# Nanobody substitutions against a Fusobacterium RCK domain protein

The target was an RCK N-terminal domain-containing protein from Fusobacterium.

Target sequence: MQEKIKVLTIGDYKDSTLENYFKDNENIEFLELALNENTEKLNNKLSNRNVVFLRSNENNLEKLLEIGKALKEKEIITVTILEEKLVIENKEILEKSFNTIFPVTKKDNVENLLLELLKTIDNIVFGVCYINLD

Starting nanobody, numbered sequentially along the chain: QVQLVESGGGLVQPGRSLRLSCAASGYDDDTHGRAWYRQAPGKQRELVASIFRNGDTVYADSVKGRFTISRDNGKNTVYLQMNSLKPEDTAVYYCNVFSYEYWGQGTQVTVSS

Modelled complex:
Amino acid sequence: MQEKIKVLTIGDYKDSTLENYFKDNENIEFLELALNENTEKLNNKLSNRNVVFLRSNENNLEKLLEIGKALKEKEIITVTILEEKLVIENKEILEKSFNTIFPVTKKDNVENLLLELLKTIDNIVFGVCYINLD
Amino acid sequence: QVQLVESGGGLVQPGRSLRLSCAASGYDDDTHGRAWYRQAPGKQRELVASIFRNGDTVYADSVKGRFTISRDNGKNTVYLQMNSLKPEDTAVYYCNVFSYEYWGQGTQVTVSS
């Protein structure tokens, strides 16, 4: 069985740019979870063989932490992107929710960062590996 | 406009207790969790305790077993019971609703002989 990357959007998500870019990609699956739902809604779609990138298209740190913790407790690898100040101030709770956190500043384009991260992981794990170090 | 008002701080001797309160207004508190943060002089603000909307709690390791967060859903108020206080607990304590745009003025806790 091939390991799959999951991109889990929590809350309403109206921008389909990432989904369109990866629409024919068999290695990346996009999932959604409403703010009033929990991870049990996804039991048939997630396993400890997955890497899950969690994001919220709303500033809802609480739900992000709750879902990340629930998945990590099931031994699912959890990843997110957060503003550096949030990472510093919430270190201990974040470590309970996420295996990896990419800190960013307010000047960074988070959507483009996620796109480039997903492109890179897809190429390294599932394709011809190119490593461009700037 | 959201307002968060912390109270209950003061000067206490080591080993004593304080109970902090945070009243919120202008925000729908029934749908979000609460957190307490603290900032000591010259330090970054850090999470102390949180209570999620589902009732789950998370504590910083430095306060686990000594501090208890609780909430009164009917009063839009969250509490932090602080027992066995230590000098390193000296800080301004802030409550937050996980929004990061709405902070109160904080309440000073000083633990000193």

Every structure and outcome here was computed by a predictive model, and none was checked by experiment.

## Step 1: Phe98 to Arg

Changing Phe98 to Arg in CDR3 was predicted to be severely damaging. The ring had rested against target Glu62, and with arginine the model could no longer place the nanobody reliably. A positive charge beside a glutamate looks attractive on paper, but the site probably needed the ring's nonpolar surface. The starting design remained the incumbent.

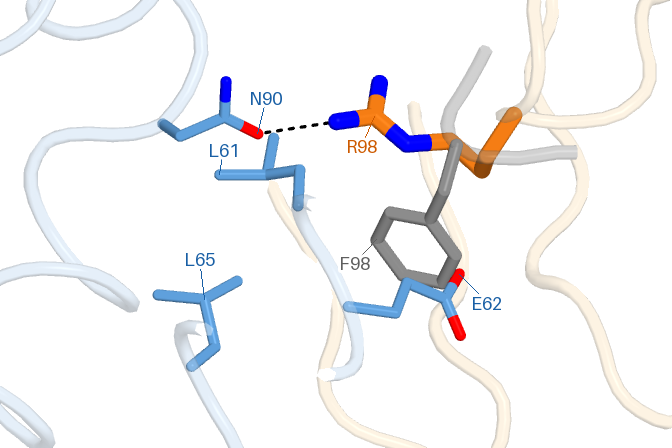
Phe98 to Arg, with the old side chain in gray, the new one in orange, and target Leu61, Glu62, Leu65 and Asn90 in blue. Only one of the repeated predictions is pictured each time, with dashes for its possible hydrogen bonds; the text follows the consensus of the predictions, so the two can differ.

## Step 2: Phe52 to Leu

With Phe52 to Leu in CDR2, predicted binding was essentially unchanged. Phenylalanine had lain against the target's helical residues Glu62, Leu65, Glu66 and Ile93, whereas leucine reached only Glu62. The ring's wider footprint apparently added little, and the substitution was not kept.

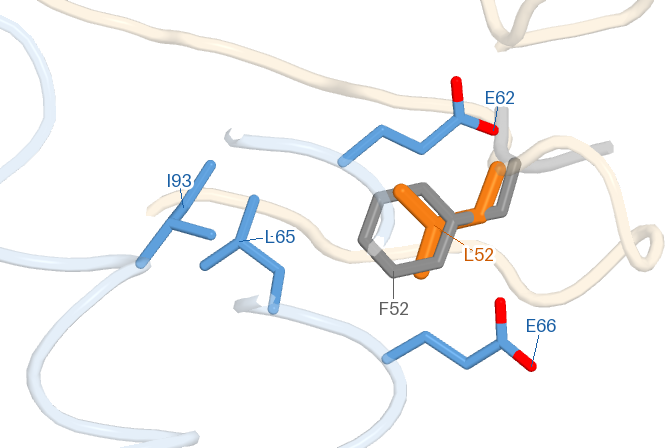
Phe52 to Leu beside target Glu62, Leu65, Glu66 and Ile93.

## Step 3: Phe52 to Met

Phe52 to Met improved predicted binding, and this design became the incumbent. Like leucine, methionine retained only the packing against target Glu62, so the contacts did not explain its advantage. Its flexible, unbranched chain may have settled against the helix more easily.

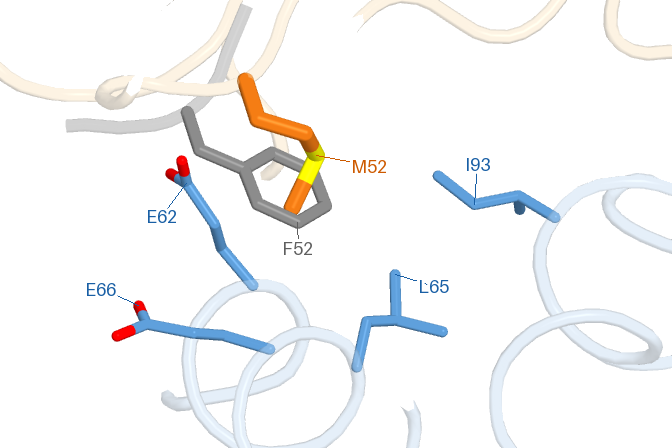
Phe52 to Met beside target Glu62, Leu65, Glu66 and Ile93.

## Step 4: Met52 to Val

Met52 to Val made the nanobody far less likely to bind, by the model. Methionine had leaned on target Glu62, while the valine variant had no dependable docked arrangement. Valine is shorter than phenylalanine, leucine and methionine and branches next to the backbone, so it may have lacked the reach or shape for this spot. Met52 stayed.

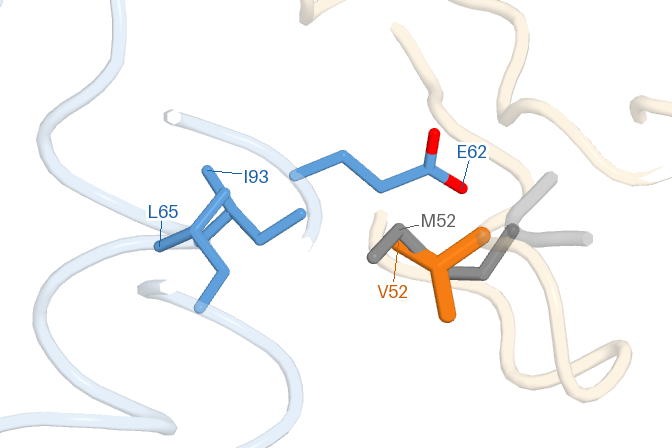
Met52 to Val with target Glu62, Leu65 and Ile93.

## Step 5: Ser50 to Ile

Ser50 to Ile in CDR2 was predicted to be tolerated, without displacing the incumbent. Both side chains only grazed target Ile93. Elsewhere, binder Asp61 gained a salt bridge to target Lys96, and binder Phe98 traded target Ile93 for Leu61. Binder Asp56 lost its salt bridge to target Lys69, and binder Val58 came away from target Lys96. These shifts may have roughly cancelled.

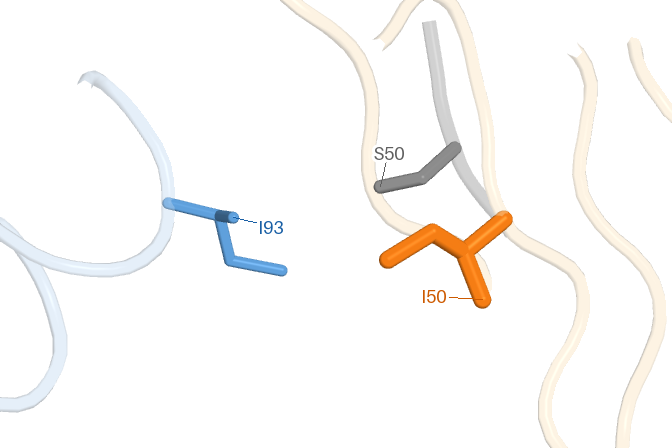
Ser50 to Ile next to target Ile93.

## Step 6: Ser50 to Val

Predicted binding was stronger with Ser50 to Val, which joined Met52 in the incumbent. Valine brushed target Ile93 as lightly as serine had, leaving no contact to account for the gain. Perhaps a small nonpolar group suited the space without the rearrangements that accompanied the larger isoleucine.

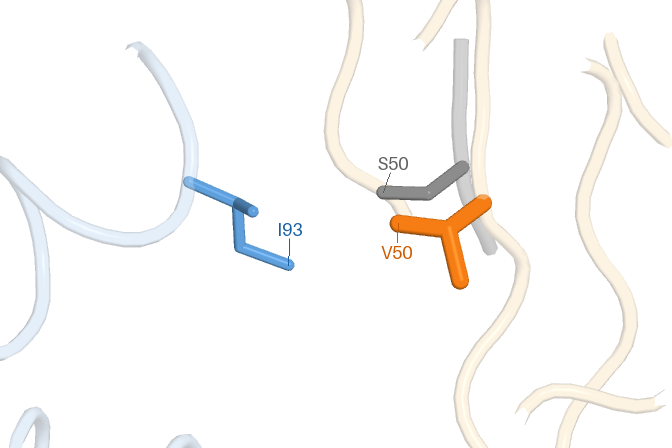
Ser50 to Val next to target Ile93.

## Step 7: Phe98 to Lys

Phe98 to Lys reduced predicted binding and was dropped. In the incumbent, the ring lay against target Glu62, Leu65 and Ile93, but lysine found no lasting partner. Surrounding contacts shifted too, including a new salt bridge from binder Asp61 to target Lys96. As with arginine, a flexible cation seemed a poor replacement for a ring covering partly hydrophobic surface.

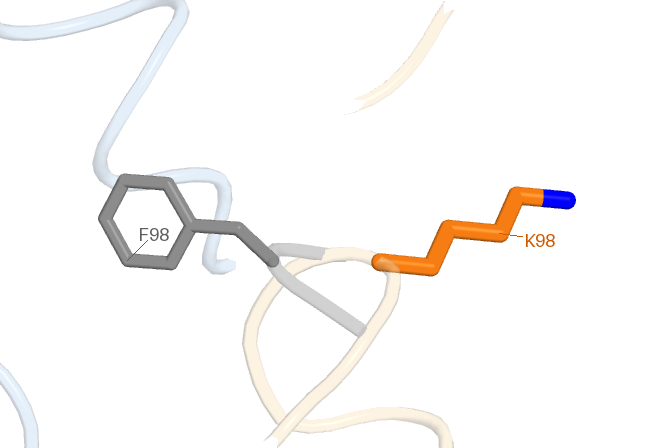
Phe98 to Lys, with the old binder laid onto the new pose and no target residue near enough to draw.

## Step 8: Ser99 to Tyr

Substituting Ser99 to Tyr in CDR3 weakened predicted binding. Serine had only skimmed target Glu58 and Asn59, whereas tyrosine hydrogen-bonded to the target's Asn59 backbone and packed against its Asn59 and Leu61. Binder Met52 also reached target Ile93, but binder Arg45, Arg53 and Tyr100 lost their packing against target Glu89, Glu62 and Leu61, respectively. Accommodating the ring probably cost more than it returned, and Ser99 stayed.

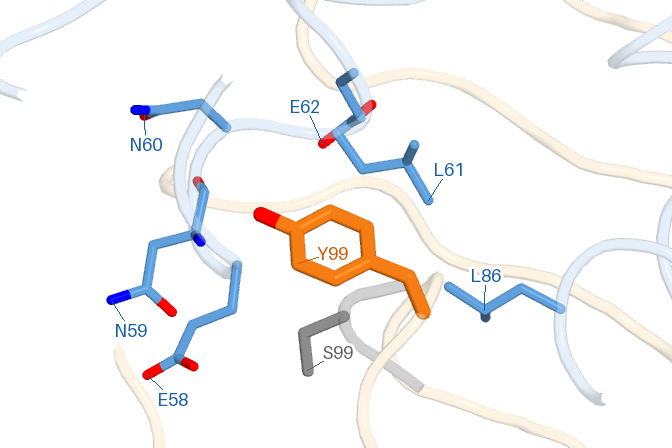
Ser99 to Tyr, with the old binder laid onto the new pose, near target Glu58, Asn59, Asn60 and Leu61.

## Step 9: Tyr59 to Ile

Tyr59 to Ile in CDR2 left predicted binding about where it was. Tyrosine had made only glancing contact with target Glu92, and isoleucine made none that persisted. The position appeared peripheral, and the incumbent stood.

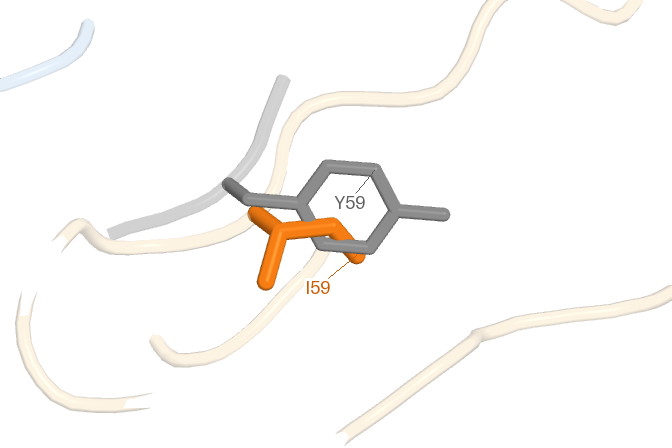
Tyr59 to Ile, with no target residue close enough to be shown.

## Step 10: Arg53 to His

The CDR2 substitution Arg53 to His was predicted to be tolerated. Histidine preserved the backbone hydrogen bond and packing with target Glu62, and exchanged arginine's salt bridge to target Glu66 for a further hydrogen bond to Glu62. One polar interaction with this acidic helix plausibly stood in for the other. Arg53 was retained.

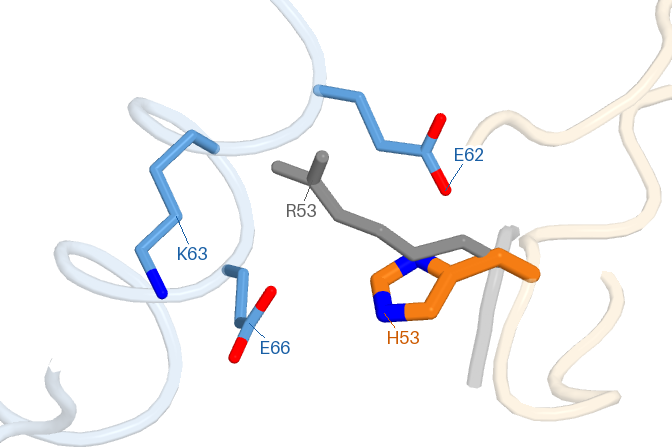
Arg53 to His alongside target Glu62, Lys63 and Glu66.

## Step 11: Val58 to Phe

Val58 to Phe in CDR2 was predicted to be advantageous and was carried forward with Val50 and Met52. Valine had packed against target Ile93 and Lys96, and phenylalanine extended that coverage to Glu92, although binder Phe98 lost touch with target Ile93. Glutamate and lysine have nonpolar stems beneath their charged tips, and together with the isoleucine these likely offered a broad shelf for the ring.

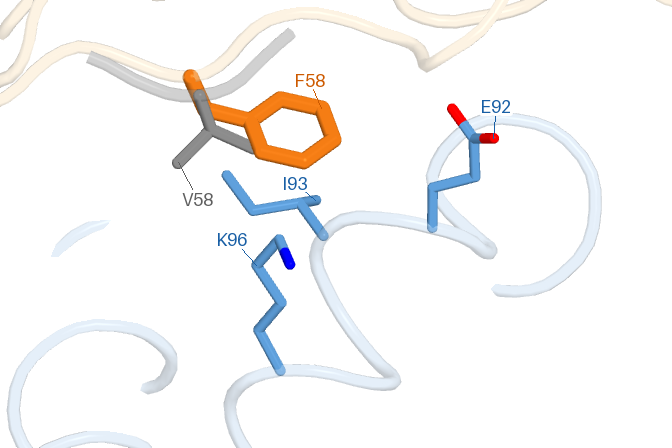
Val58 to Phe with target Glu92, Ile93 and Lys96.

## Step 12: Phe58 to Leu

By the model, Phe58 to Leu was less likely to bind than the incumbent. Leucine held on to target Ile93 but gave up Glu92 and Lys96, and new packing between binder Met52 and target Glu66 did not make up the difference. This suggested that the ring's breadth mattered as well as its hydrophobicity. Phe58 stayed.

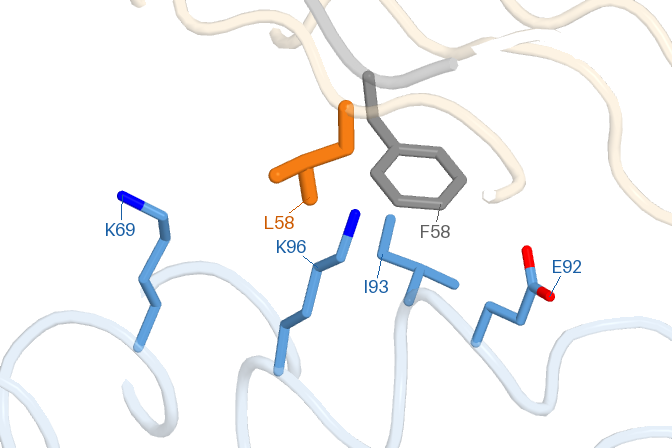
Phe58 to Leu among target Lys69, Glu92, Ile93 and Lys96.

## Step 13: Glu101 to Asn

Predicted binding held steady with Glu101 to Asn in CDR3, which was not adopted. Glutamate had just reached target Asn59, and asparagine had no consistent partner. Binder Tyr100 let go of target Leu61, Leu86 and its hydrogen bond to Glu89, and met Asn59 instead, while binder Ser99 gained a hydrogen bond to the target's Glu62 backbone. This end of the loop seemed able to rearrange at little cost.

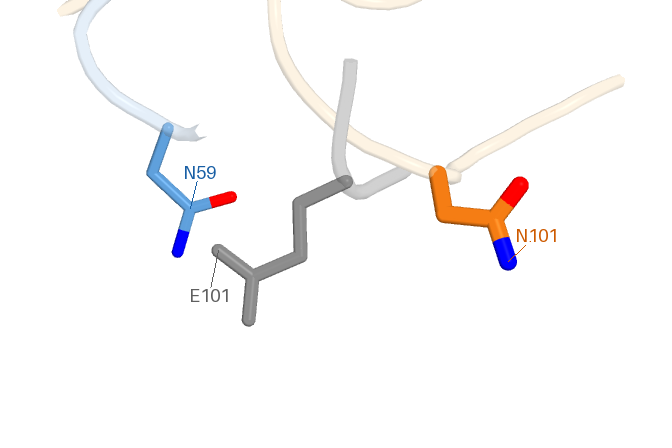
Glu101 to Asn near target Asn59.

## Step 14: Phe98 to Ala

Phe98 to Ala sharply reduced predicted binding, so the incumbent stood. The ring had covered target Leu61, Glu62 and Leu65, and with only a methyl group there the model found no convincing complex. Because alanine adds no charge, loss of the ring was the simplest explanation shared with the arginine and lysine variants.

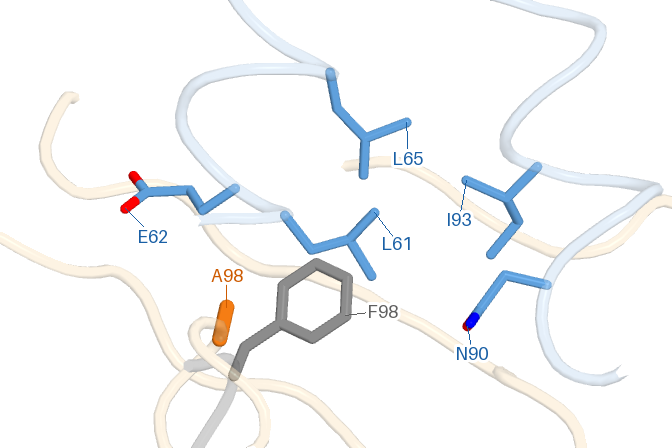
Phe98 to Ala facing target Leu61, Glu62, Leu65, Asn90 and Ile93.

## Step 15: Ser99 to Thr

With Ser99 to Thr, the nanobody was about as likely to bind as before, by the model. Both residues made only marginal contact with target Asn59, and binder Phe98 regained packing against target Ile93. A small hydroxyl side chain apparently fitted without the disturbance tyrosine had caused. The incumbent kept serine.

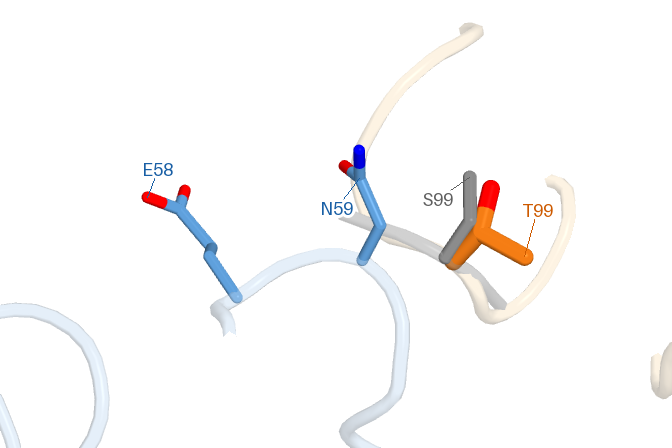
Ser99 to Thr near target Glu58 and Asn59.

## Step 16: Phe58 to Arg

Predicted binding was much weaker after Phe58 to Arg, and the substitution was discarded. Arginine hydrogen-bonded to target Ser97 and to the target backbone at Leu65 and Ile93. It still packed against Ile93 but no longer against Glu92 or Lys96. The nanobody also shifted, and its Tyr100 lost contact with target Leu61 and a hydrogen bond to target Asn90. The new polar bonds probably could not repay the lost ring packing and altered docking.

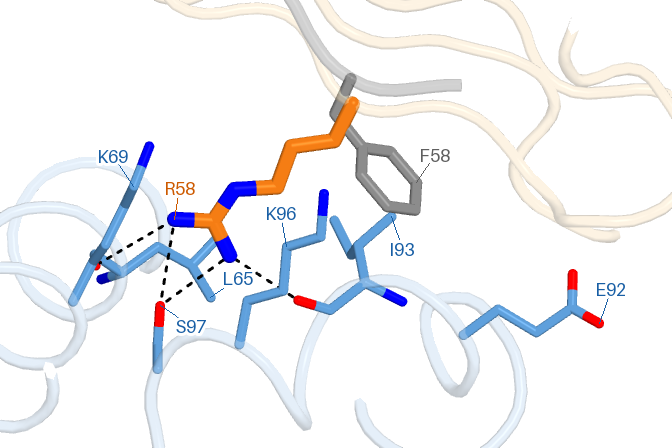
Phe58 to Arg among target Leu65, Lys69, Glu92, Ile93, Lys96 and Ser97.

## Step 17: Tyr100 to Lys

Tyr100 to Lys in CDR3 was predicted to be tolerated, though it was not carried forward. Tyrosine had packed against target Leu61 and Leu86 and hydrogen-bonded to target Glu89 and Asn90, while lysine engaged nothing consistently. Binder Ser99 picked up target Leu61, which may have compensated in part, but the contacts did not fully explain why so much could be lost so cheaply.

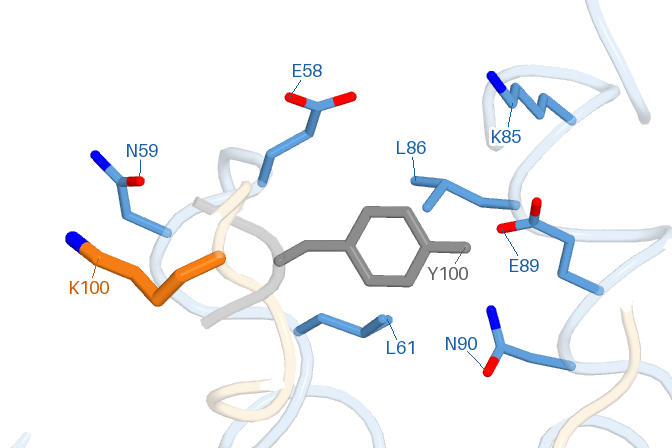
Tyr100 to Lys with target Leu61, Lys85, Leu86, Glu89 and Asn90.

## Step 18: Tyr100 to Leu

Tyr100 to Leu left predicted binding effectively unchanged. Leucine replaced the tyrosine's contacts with packing against target Asn59, and binder Ser99 again met target Leu61. With both a charged and an aliphatic replacement tolerated, Tyr100 seemed less important than its contacts implied. It remained in the incumbent.

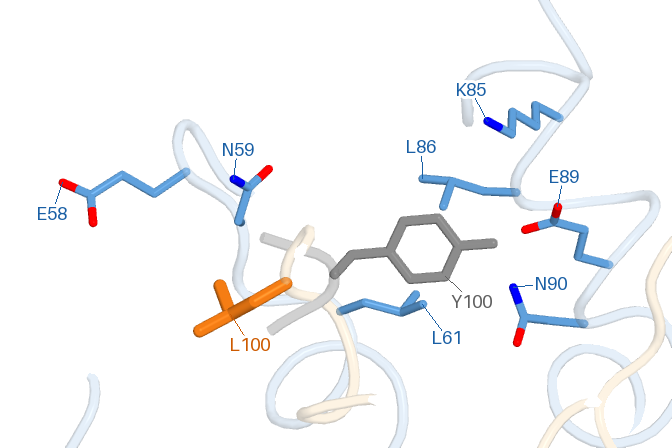
Tyr100 to Leu with target Asn59, Leu61, Leu86, Glu89 and Asn90.

## The resulting design and the target's preferences

The best design combined Ser50 to Val, Phe52 to Met and Val58 to Phe. Its predicted binding was far stronger than that of the starting nanobody, and its interface was modelled with confidence.

Final sequence: QVQLVESGGGLVQPGRSLRLSCAASGYDDDTHGRAWYRQAPGKQRELVAVIMRNGDTFYADSVKGRFTISRDNGKNTVYLQMNSLKPEDTAVYYCNVFSYEYWGQGTQVTVSS

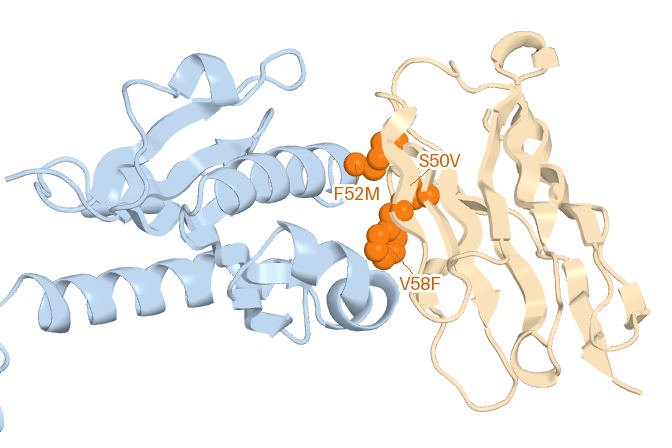
The whole final complex, with the target in pale blue, the binder in pale orange and the changed side chains Val50, Met52 and Phe58 as orange spheres.

The predictions favored aromatic rings against the target's helices: binder Phe98 over target Leu61, Glu62 and Leu65, and binder Phe58 over target Glu92, Ile93 and Lys96. They also favored a flexible methionine at binder position 52 and a compact valine at 50, while either arginine or histidine at 53 could engage target Glu62.

Several untested binder residues completed the modelled interface. Gly33 hydrogen-bonded through its backbone to target Glu62. In the framework, Tyr37 hydrogen-bonded to target Asn90, Arg45 formed a salt bridge with target Glu89, and Gln44, Leu47 and Asp61 lay against target Ile88, Ile93 and Glu92, respectively.

The predictions argued against swapping either ring for a smaller or positively charged side chain, despite the target's nearby glutamates. They also disfavored valine at binder position 52 and a bulky tyrosine at 99, where small hydroxyl residues fitted. Binder positions 59, 100 and 101 accepted the replacements tried, with no predicted gain.